User: How does this starting design sit on its target, bacteriohemerythrin?

Target: MAEYLHWDPGIRVGIEEIDLEHQTFVLLINQLDRQRNNPQMAPRLLQALAKYATFHFQSEENLMYANGYPLFEEHWKLHLELLEHLNNILLRFHGGKIDSTEMLQFLKDWYCHHTAHEDMKFAEYLKLQGQTQIIC

Starting binder: SERKKFLRKQIEKEREILRFLLRPFIEKMEEAEEEEEEEDDDEFEIIEGFLEAAFKANSKYYKLLKLLQ

The predicted pose of the binder on its target:
Amino acid sequence: MAEYLHWDPGIRVGIEEIDLEHQTFVLLINQLDRQRNNPQMAPRLLQALAKYATFHFQSEENLMYANGYPLFEEHWKLHLELLEHLNNILLRFHGGKIDSTEMLQFLKDWYCHHTAHEDMKFAEYLKLQGQTQIIC
Amino acid sequence: SERKKFLRKQIEKEREILRFLLRPFIEKMEEAEEEEEEEDDDEFEIIEGFLEAAFKANSKYYKLLKLLQ
Repeated sequence: MAEYLHWDPGIRVGIEEIDLEHQTFVLLINQLDRQRNNPQMAPRLLQALAKYATFHFQSEENLMYANGYPLFEEHWKLHLELLEHLNNILLRFHGGKIDSTEMLQFLKDWYCHHTAHEDMKFAEYLKLQGQTQIIC
Repeated sequence: SERKKFLRKQIEKEREILRFLLRPFIEKMEEAEEEEEEEDDDEFEIIEGFLEAAFKANSKYYKLLKLLQ
């Protein structure tokens, strides 16, 4: 079975609920890929993924706040920007301005860039702070 | 500091609730991928049900964090 995104243990940040949430993102993006040519389902799945992204970013923000993450405000602003970009993609796709291939490529780049760079910074902070063990 | 201990215990419970919501949802989505595809509306109900519970858990988590401060 071909997947649009493959969940790889190498992208884990070492925080259990965040790793589960990133895995869930991959599953939702892959479901959207399977429905990409379904004009009834693809817009609804993209809307659900945007709601999920809001939940996921709130979950990260709760953890960062609870742990006194010094870069919390900067990360929170990045989440706002990412949600704005996702909302623009949602509107453009619903309006027929981009096709499903463009939408899925944006989602892949959007998801992978944030998780590989910004979420790993928080995980590294926790490692220094409380000796969080990163086990794959 | 008994109040802070209590709040921290409640916060850990909310983290456990999130994990409890996430693991079965992942399992359901993976099963749907492997089996014959369900009706489109059934899949949406699974996703929307998860989102409702997940937002509720995050809201409680946030409120507890504010009380702890």

Expert: Two binder helices lie across a helical face of the target. The first covers target Glu16 to Arg34, the second Met41 to Ala66, with hydrophobic packing flanked by salt bridges. All structures and binding effects here are computed predictions, not measurements. Changed residues are always the binder's, and their partners the target's.

User: What does Met29→His/Glu33→Asn do?

Expert: Met29 packs against target Leu27 and Gln31, and Glu33 forms a salt bridge with Arg34. The candidate ranks worse. His29 only grazes its partners and Asn33 offers Arg34 a neutral hydrogen bond, so weaker packing or lost charge pairing may be responsible.

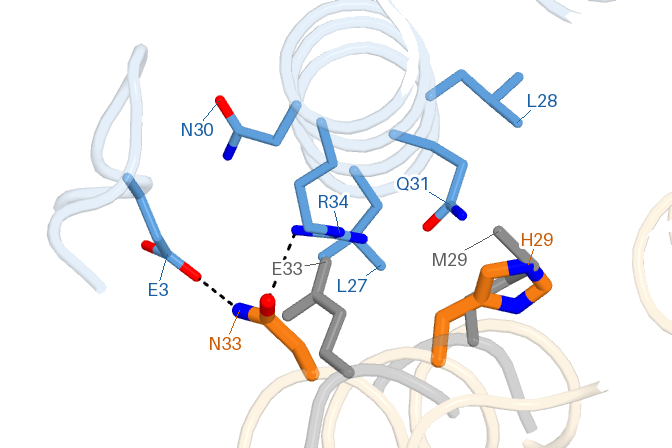
Met29→His/Glu33→Asn near target Leu27, Gln31 and Arg34, with old side chains gray, new ones orange and target residues blue. Each close-up shows one of several predicted models, with close polar atoms joined by dashes; the text follows the consensus of the predictions, so the two can differ.

User: And Glu30→His/Phe55→Thr?

Expert: Glu30 hydrogen-bonds to target Gln23 and touches Leu27; binder Phe55 covers target Lys51, Thr54, Phe55 and Gln58. The ranking stays about level. His30 keeps only Leu27 and Thr55 hardly reaches the target, suggesting that the hydrogen bond and the ring are dispensable.

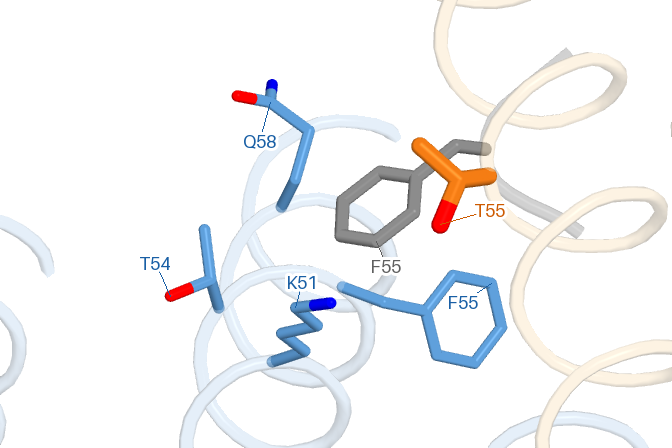
Phe55→Thr beside target Lys51, Thr54, Phe55 and Gln58.

User: What about Asn58→Tyr/Leu65→Trp?

Expert: Asn58 contacts target Phe55, Ser59 and Asn62, while Leu65 rests on Asn62, Tyr65 and Ala66. This ranks far worse. Tyr58 retains only Phe55, Trp65 reaches toward Phe72 and Trp76, and distant contacts change. The added bulk probably displaces the binder.

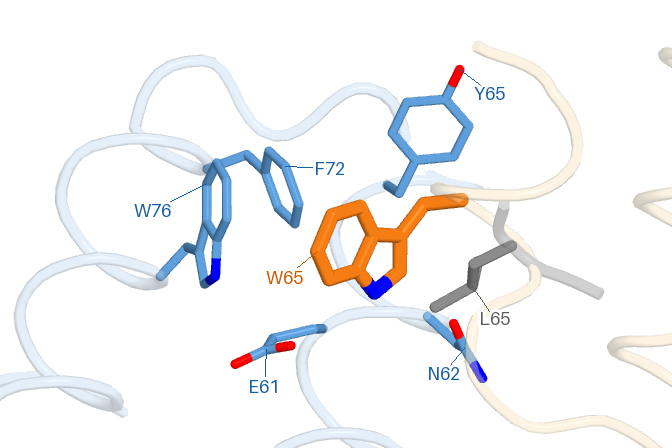
Leu65→Trp near target Tyr65, Phe72 and Trp76, with the old binder overlaid on the new pose.

User: How does Ile26→Glu/Leu65→Asn fare?

Expert: Ile26 sits among target Leu20, Gln23 and Leu27, and Leu65 lies against Tyr65 and its neighbors. The candidate ranks far worse, with no reliable placement on the target. Both changes put polar groups into packed sites, where shedding water is probably costly.

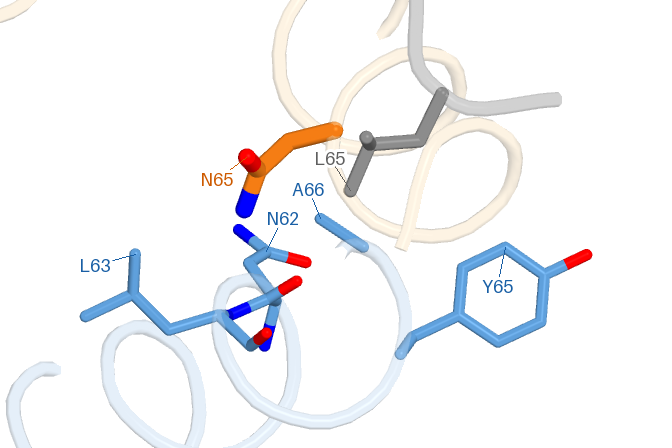
Leu65→Asn near target Asn62, Tyr65 and Ala66, overlaid on the earlier pose.

User: What happens with Asn58→Ala/Tyr62→Arg?

Expert: Asn58 hydrogen-bonds to the backbone of target Phe55, and Tyr62 just brushes target Asn62. The pair ranks better and becomes the working design. Ala58 still packs on Phe55 and keeps its backbone hydrogen bond to Asn62, which Arg62 now leans against. Binder Glu39 also replaces Glu43 as hydrogen-bond partner to target Gln31. Helix-friendly alanine may fit more easily, but neither change is isolated.

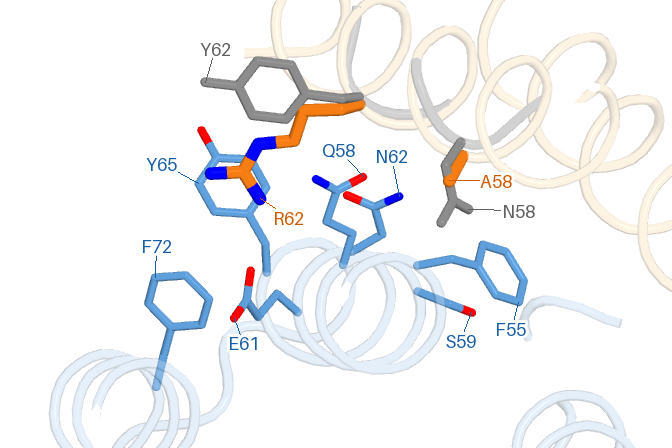
Asn58→Ala/Tyr62→Arg near target Phe55, Ser59 and Asn62.

User: From there, what about Phe50→Ile/Gln69→Phe?

Expert: Phe50 packs against target Tyr52, and Gln69 hydrogen-bonds to Tyr65. The result ranks far worse, and its binding position is uncertain. Losing the aromatic pairing or the terminal hydrogen bond could explain it.

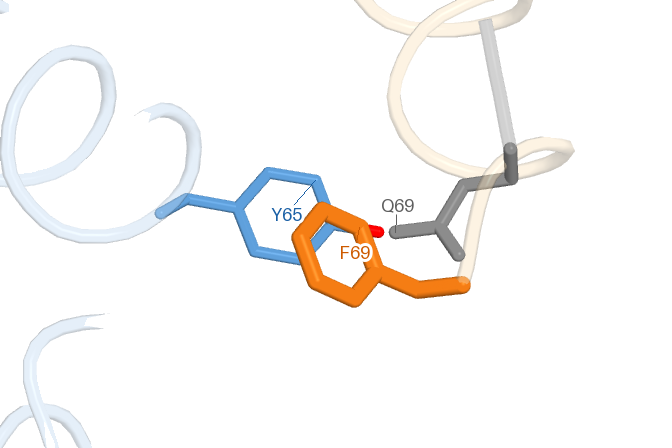
Gln69→Phe beside target Tyr65, overlaid on the earlier pose.

User: And Met29→Tyr/Arg62→His?

Expert: Met29 now spans target Leu27, Leu28 and Gln31, while Arg62 rests on Asn62. This one ranks far worse. Tyr29 holds only Leu27, His62 makes glancing contact, and binder Glu39 loses its packing. Rigid rings may follow this surface less well than flexible chains.

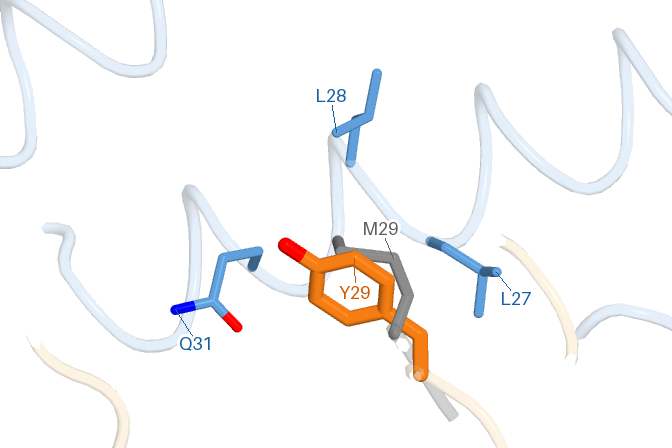
Met29→Tyr near target Leu27, Leu28 and Gln31.

User: What comes of Leu18→Ile/Phe44→Leu?

Expert: Leu18 touches target Phe55; Phe44 covers Met41, Arg44, Leu45 and Ala48. The candidate ranks about the same. Ile18 makes only faint contact and Leu44 keeps Met41 and Arg44, so these sites seem to tolerate some lost packing.

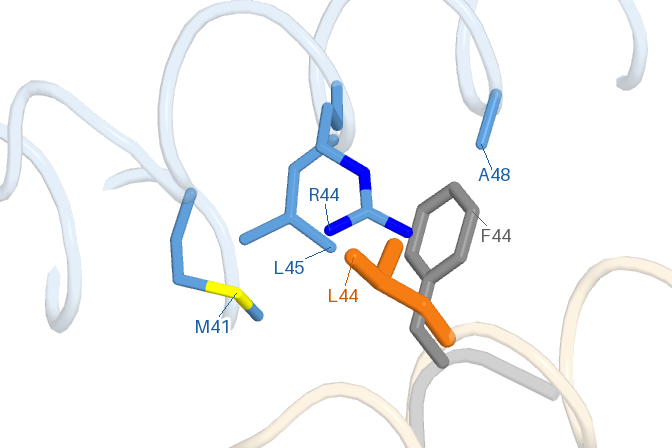
Phe44→Leu beside target Met41, Arg44, Leu45 and Ala48.

User: How about Leu22→Gly/Leu51→Ala?

Expert: Leu22 lies on target Leu20 and Glu21, and Leu51 on Ala48, Lys51 and Tyr52. It ranks far worse, with no dependable bound arrangement. Both helices lose central hydrophobic bulk, and glycine may also destabilize the first.

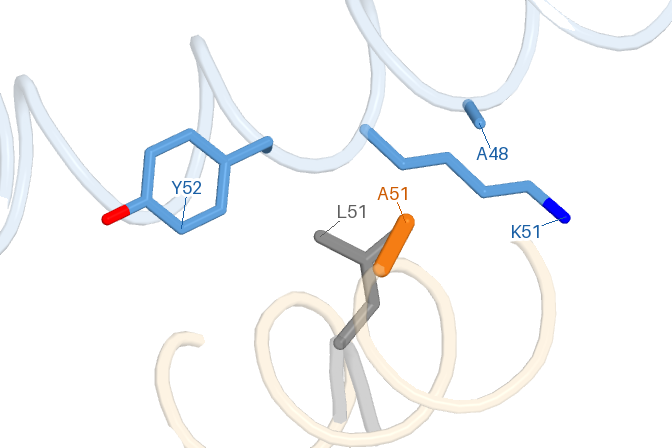
Leu51→Ala near target Ala48, Lys51 and Tyr52.

User: And Glu33→Ala/Leu51→Glu?

Expert: Glu33 pairs with target Arg34 and hydrogen-bonds to Asn30, while Leu51 fills the space beside Tyr52. Again the candidate ranks far worse and cannot be placed reliably. Alanine cannot form that salt bridge, and glutamate probably suits the packed site poorly, despite nearby target Lys51.

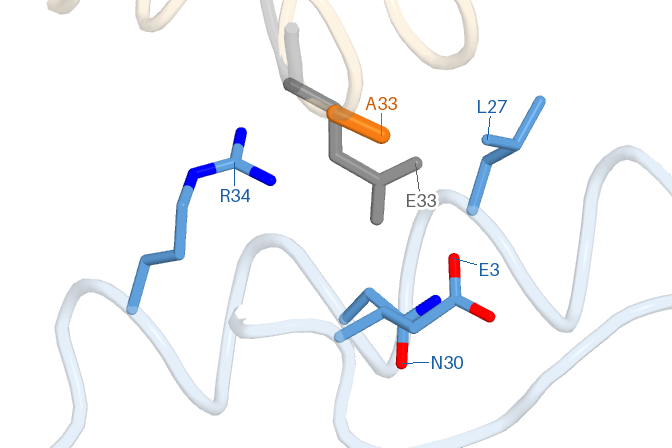
Glu33→Ala near target Asn30 and Arg34, overlaid on the earlier pose.

User: What does Arg19→Lys/Glu39→Tyr give?

Expert: Arg19 bridges target Glu16 and Glu17, and Glu39, in the loop, hydrogen-bonds to Gln31. The pair ranks worse. Lys19 loses the salt bridge to Glu17, and the loop now binds Gln31 through backbone hydrogen bonds while nearby packing loosens. Arginine's broad charged tip may span the acids better, though the loop could matter as much.

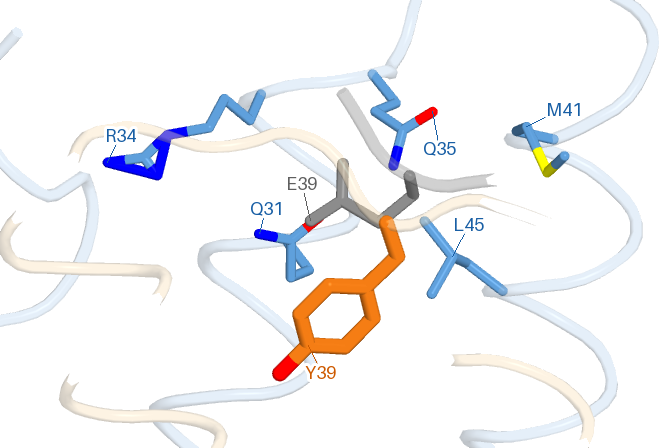
Glu39→Tyr near target Gln31, Arg34 and Gln35.

User: What about Ile11→Lys/Phe55→Leu?

Expert: Ile11 has no consistent target contact, and binder Phe55 covers target Lys51, Thr54, Phe55 and Gln58. This ranks far worse, leaving the pose uncertain. The contacts don't explain it, since threonine was tolerated at 55. Lys11 might disturb the binder's own fold.

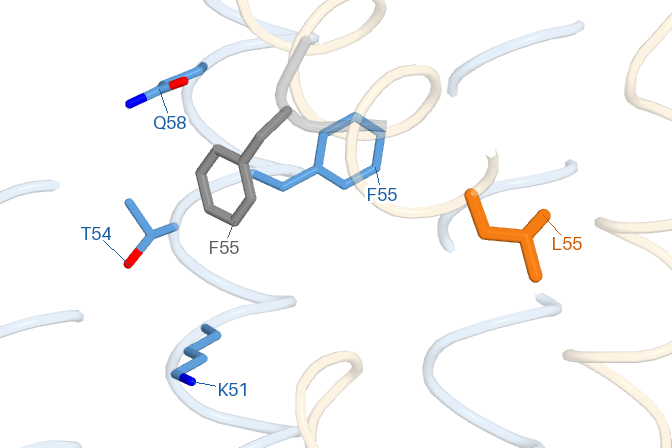
Phe55→Leu near target Lys51, Phe55 and Gln58, overlaid on the earlier pose.

User: And Leu51→Ile/Phe55→Thr?

Expert: Leu51 contacts target Ala48, Lys51 and Tyr52, a helical turn from binder Phe55 and its patch. The candidate ranks better, and both changes join the working design. Ile51 keeps the same partners, Thr55 skims the surface, and binder Phe50 gains target Thr24. The helix may settle more snugly, although the credit cannot be divided.

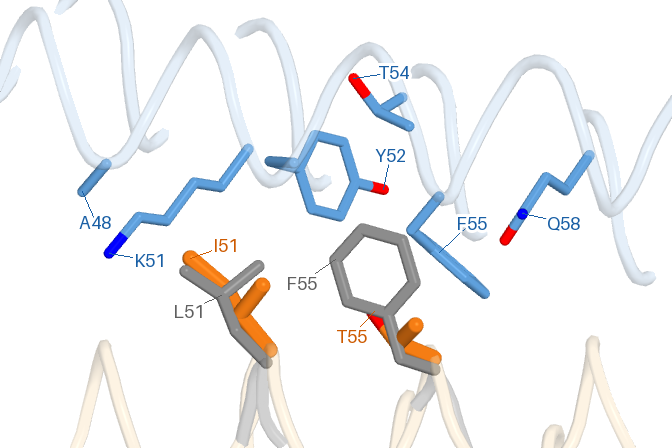
Leu51→Ile/Phe55→Thr near target Ala48, Lys51, Tyr52 and Phe55.

User: How does Met29→His/Glu30→Asn compare?

Expert: Met29 packs on target Leu27, Leu28 and Gln31, and Glu30 meets Gln23 and Leu27. It ranks worse. Both replacements barely reach the target, and binder Glu33 loses its hydrogen bond to Asn30. Thinner cover over Leu27 is a likely cause.

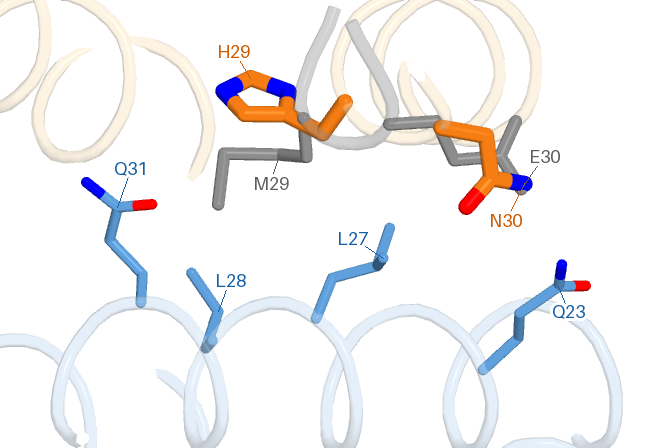
Met29→His/Glu30→Asn near target Gln23, Leu27, Leu28 and Gln31.

User: What about Ala54→Met/Arg62→Leu?

Expert: Ala54 sits against target Phe55, while Arg62 now only brushes Glu61 and Asn62. Together the changes rank worse. Met54 gains no partner and Leu62 remains peripheral, so the contacts say little. Crowding at 54 or an exposed hydrophobic group at 62 is possible.

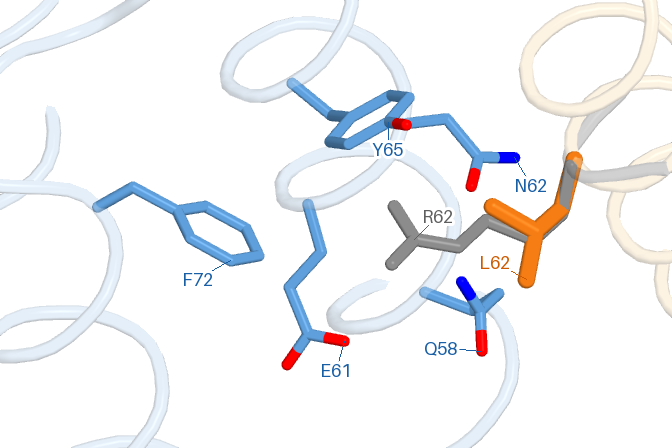
Arg62→Leu near target Gln58, Glu61 and Asn62.

User: And Asp41→Glu/Ser59→Asp?

Expert: Asp41 forms a salt bridge with target Arg44, and Ser59 grazes Gln58. The ranking is essentially unchanged, so the working design stays. Glu41 preserves the bridge and Asp59 hydrogen-bonds to Gln58, probably gaining little over bonding to water.

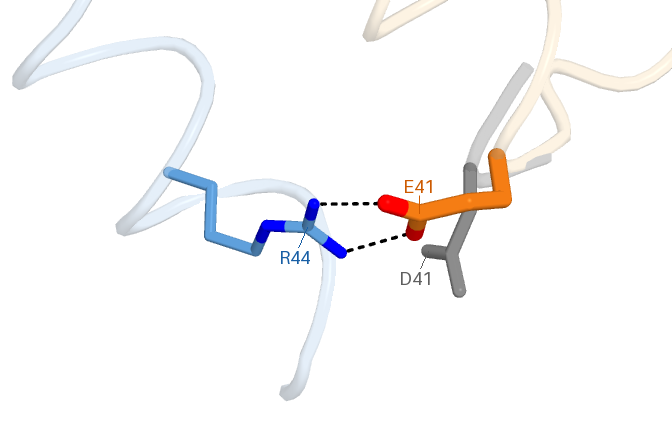
Asp41→Glu beside target Arg44.

User: What happens with Phe44→Trp/Ala58→Asn?

Expert: Phe44 covers target Met41, Arg44, Leu45 and Ala48, and Ala58 rests on Phe55. This candidate ranks worse. Trp44 keeps the same partners, while Asn58 adds hydrogen bonds to Ser59 and the Phe55 backbone. These may not repay burying a polar group, or the larger ring may fit badly.

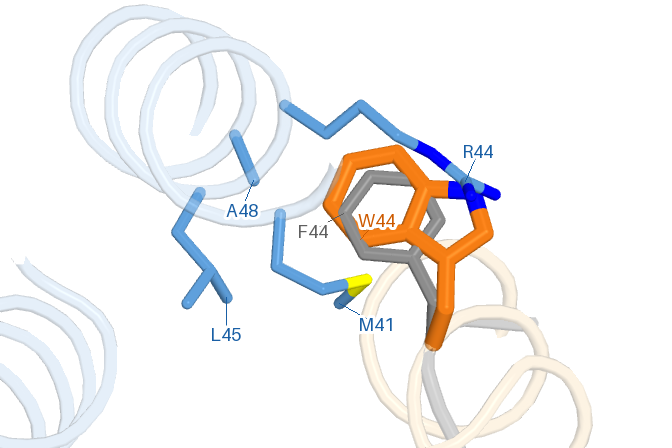
Phe44→Trp beside target Met41, Arg44, Leu45 and Ala48.

User: And Leu18→Val/Glu30→Tyr?

Expert: Leu18 packs against target Phe55, and Glu30 engages Gln23 and Leu27. The pair ranks worse. Both replacements keep those partners, though binder Glu33 loses its hydrogen bond to target Asn30. The cause is unclear; valine's weaker helix preference may contribute.

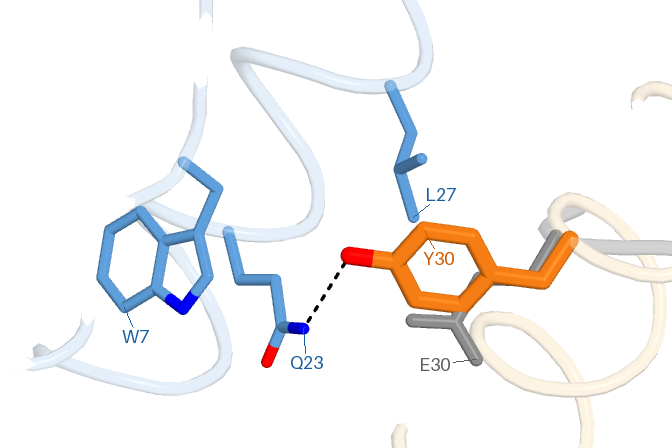
Glu30→Tyr near target Trp7, Gln23 and Leu27.

User: Which design comes out best overall?

Expert: The one carrying Leu51→Ile/Phe55→Thr/Asn58→Ala/Tyr62→Arg. It ranks better than the start, and its interface is predicted with confidence.

Final binder: SERKKFLRKQIEKEREILRFLLRPFIEKMEEAEEEEEEEDDDEFEIIEGFIEAATKAASKYRKLLKLLQ

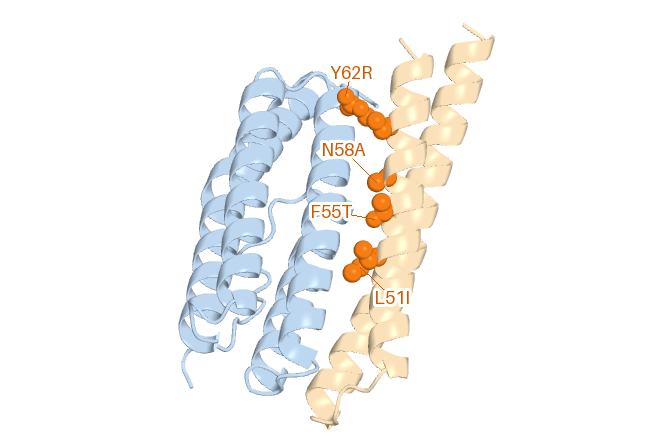
The final complex, with the target pale blue, the binder pale orange and side chains that differ from the start as orange spheres.

User: What does this target want from a binder?

Expert: Changes came in pairs, so single-position lessons are inferences. The predictions favor a hydrophobic center: binder Leu22, Ile26 and flexible Met29 along target Leu20, Leu27 and Leu28; Phe50 and leucine or isoleucine at 51 against target Tyr52; and Leu65 by target Tyr65. Near target Phe55 they favor small side chains, with alanine at binder 54 and 58 and threonine sufficient at 55.

Around the edge they favor complementary charge: binder Arg19 and Arg23 at the target's Glu16–Glu17 patch, Glu33 opposite target Arg34, and either acid at 41 opposite target Arg44. Binder Arg62 and Gln69 appear to suit the polar end of the site.

They disfavor polar or tiny residues in the hydrophobic center, rings at binder 29, and extra bulk at 58 and 65. Added hydrogen bonds do not reliably improve predicted binding.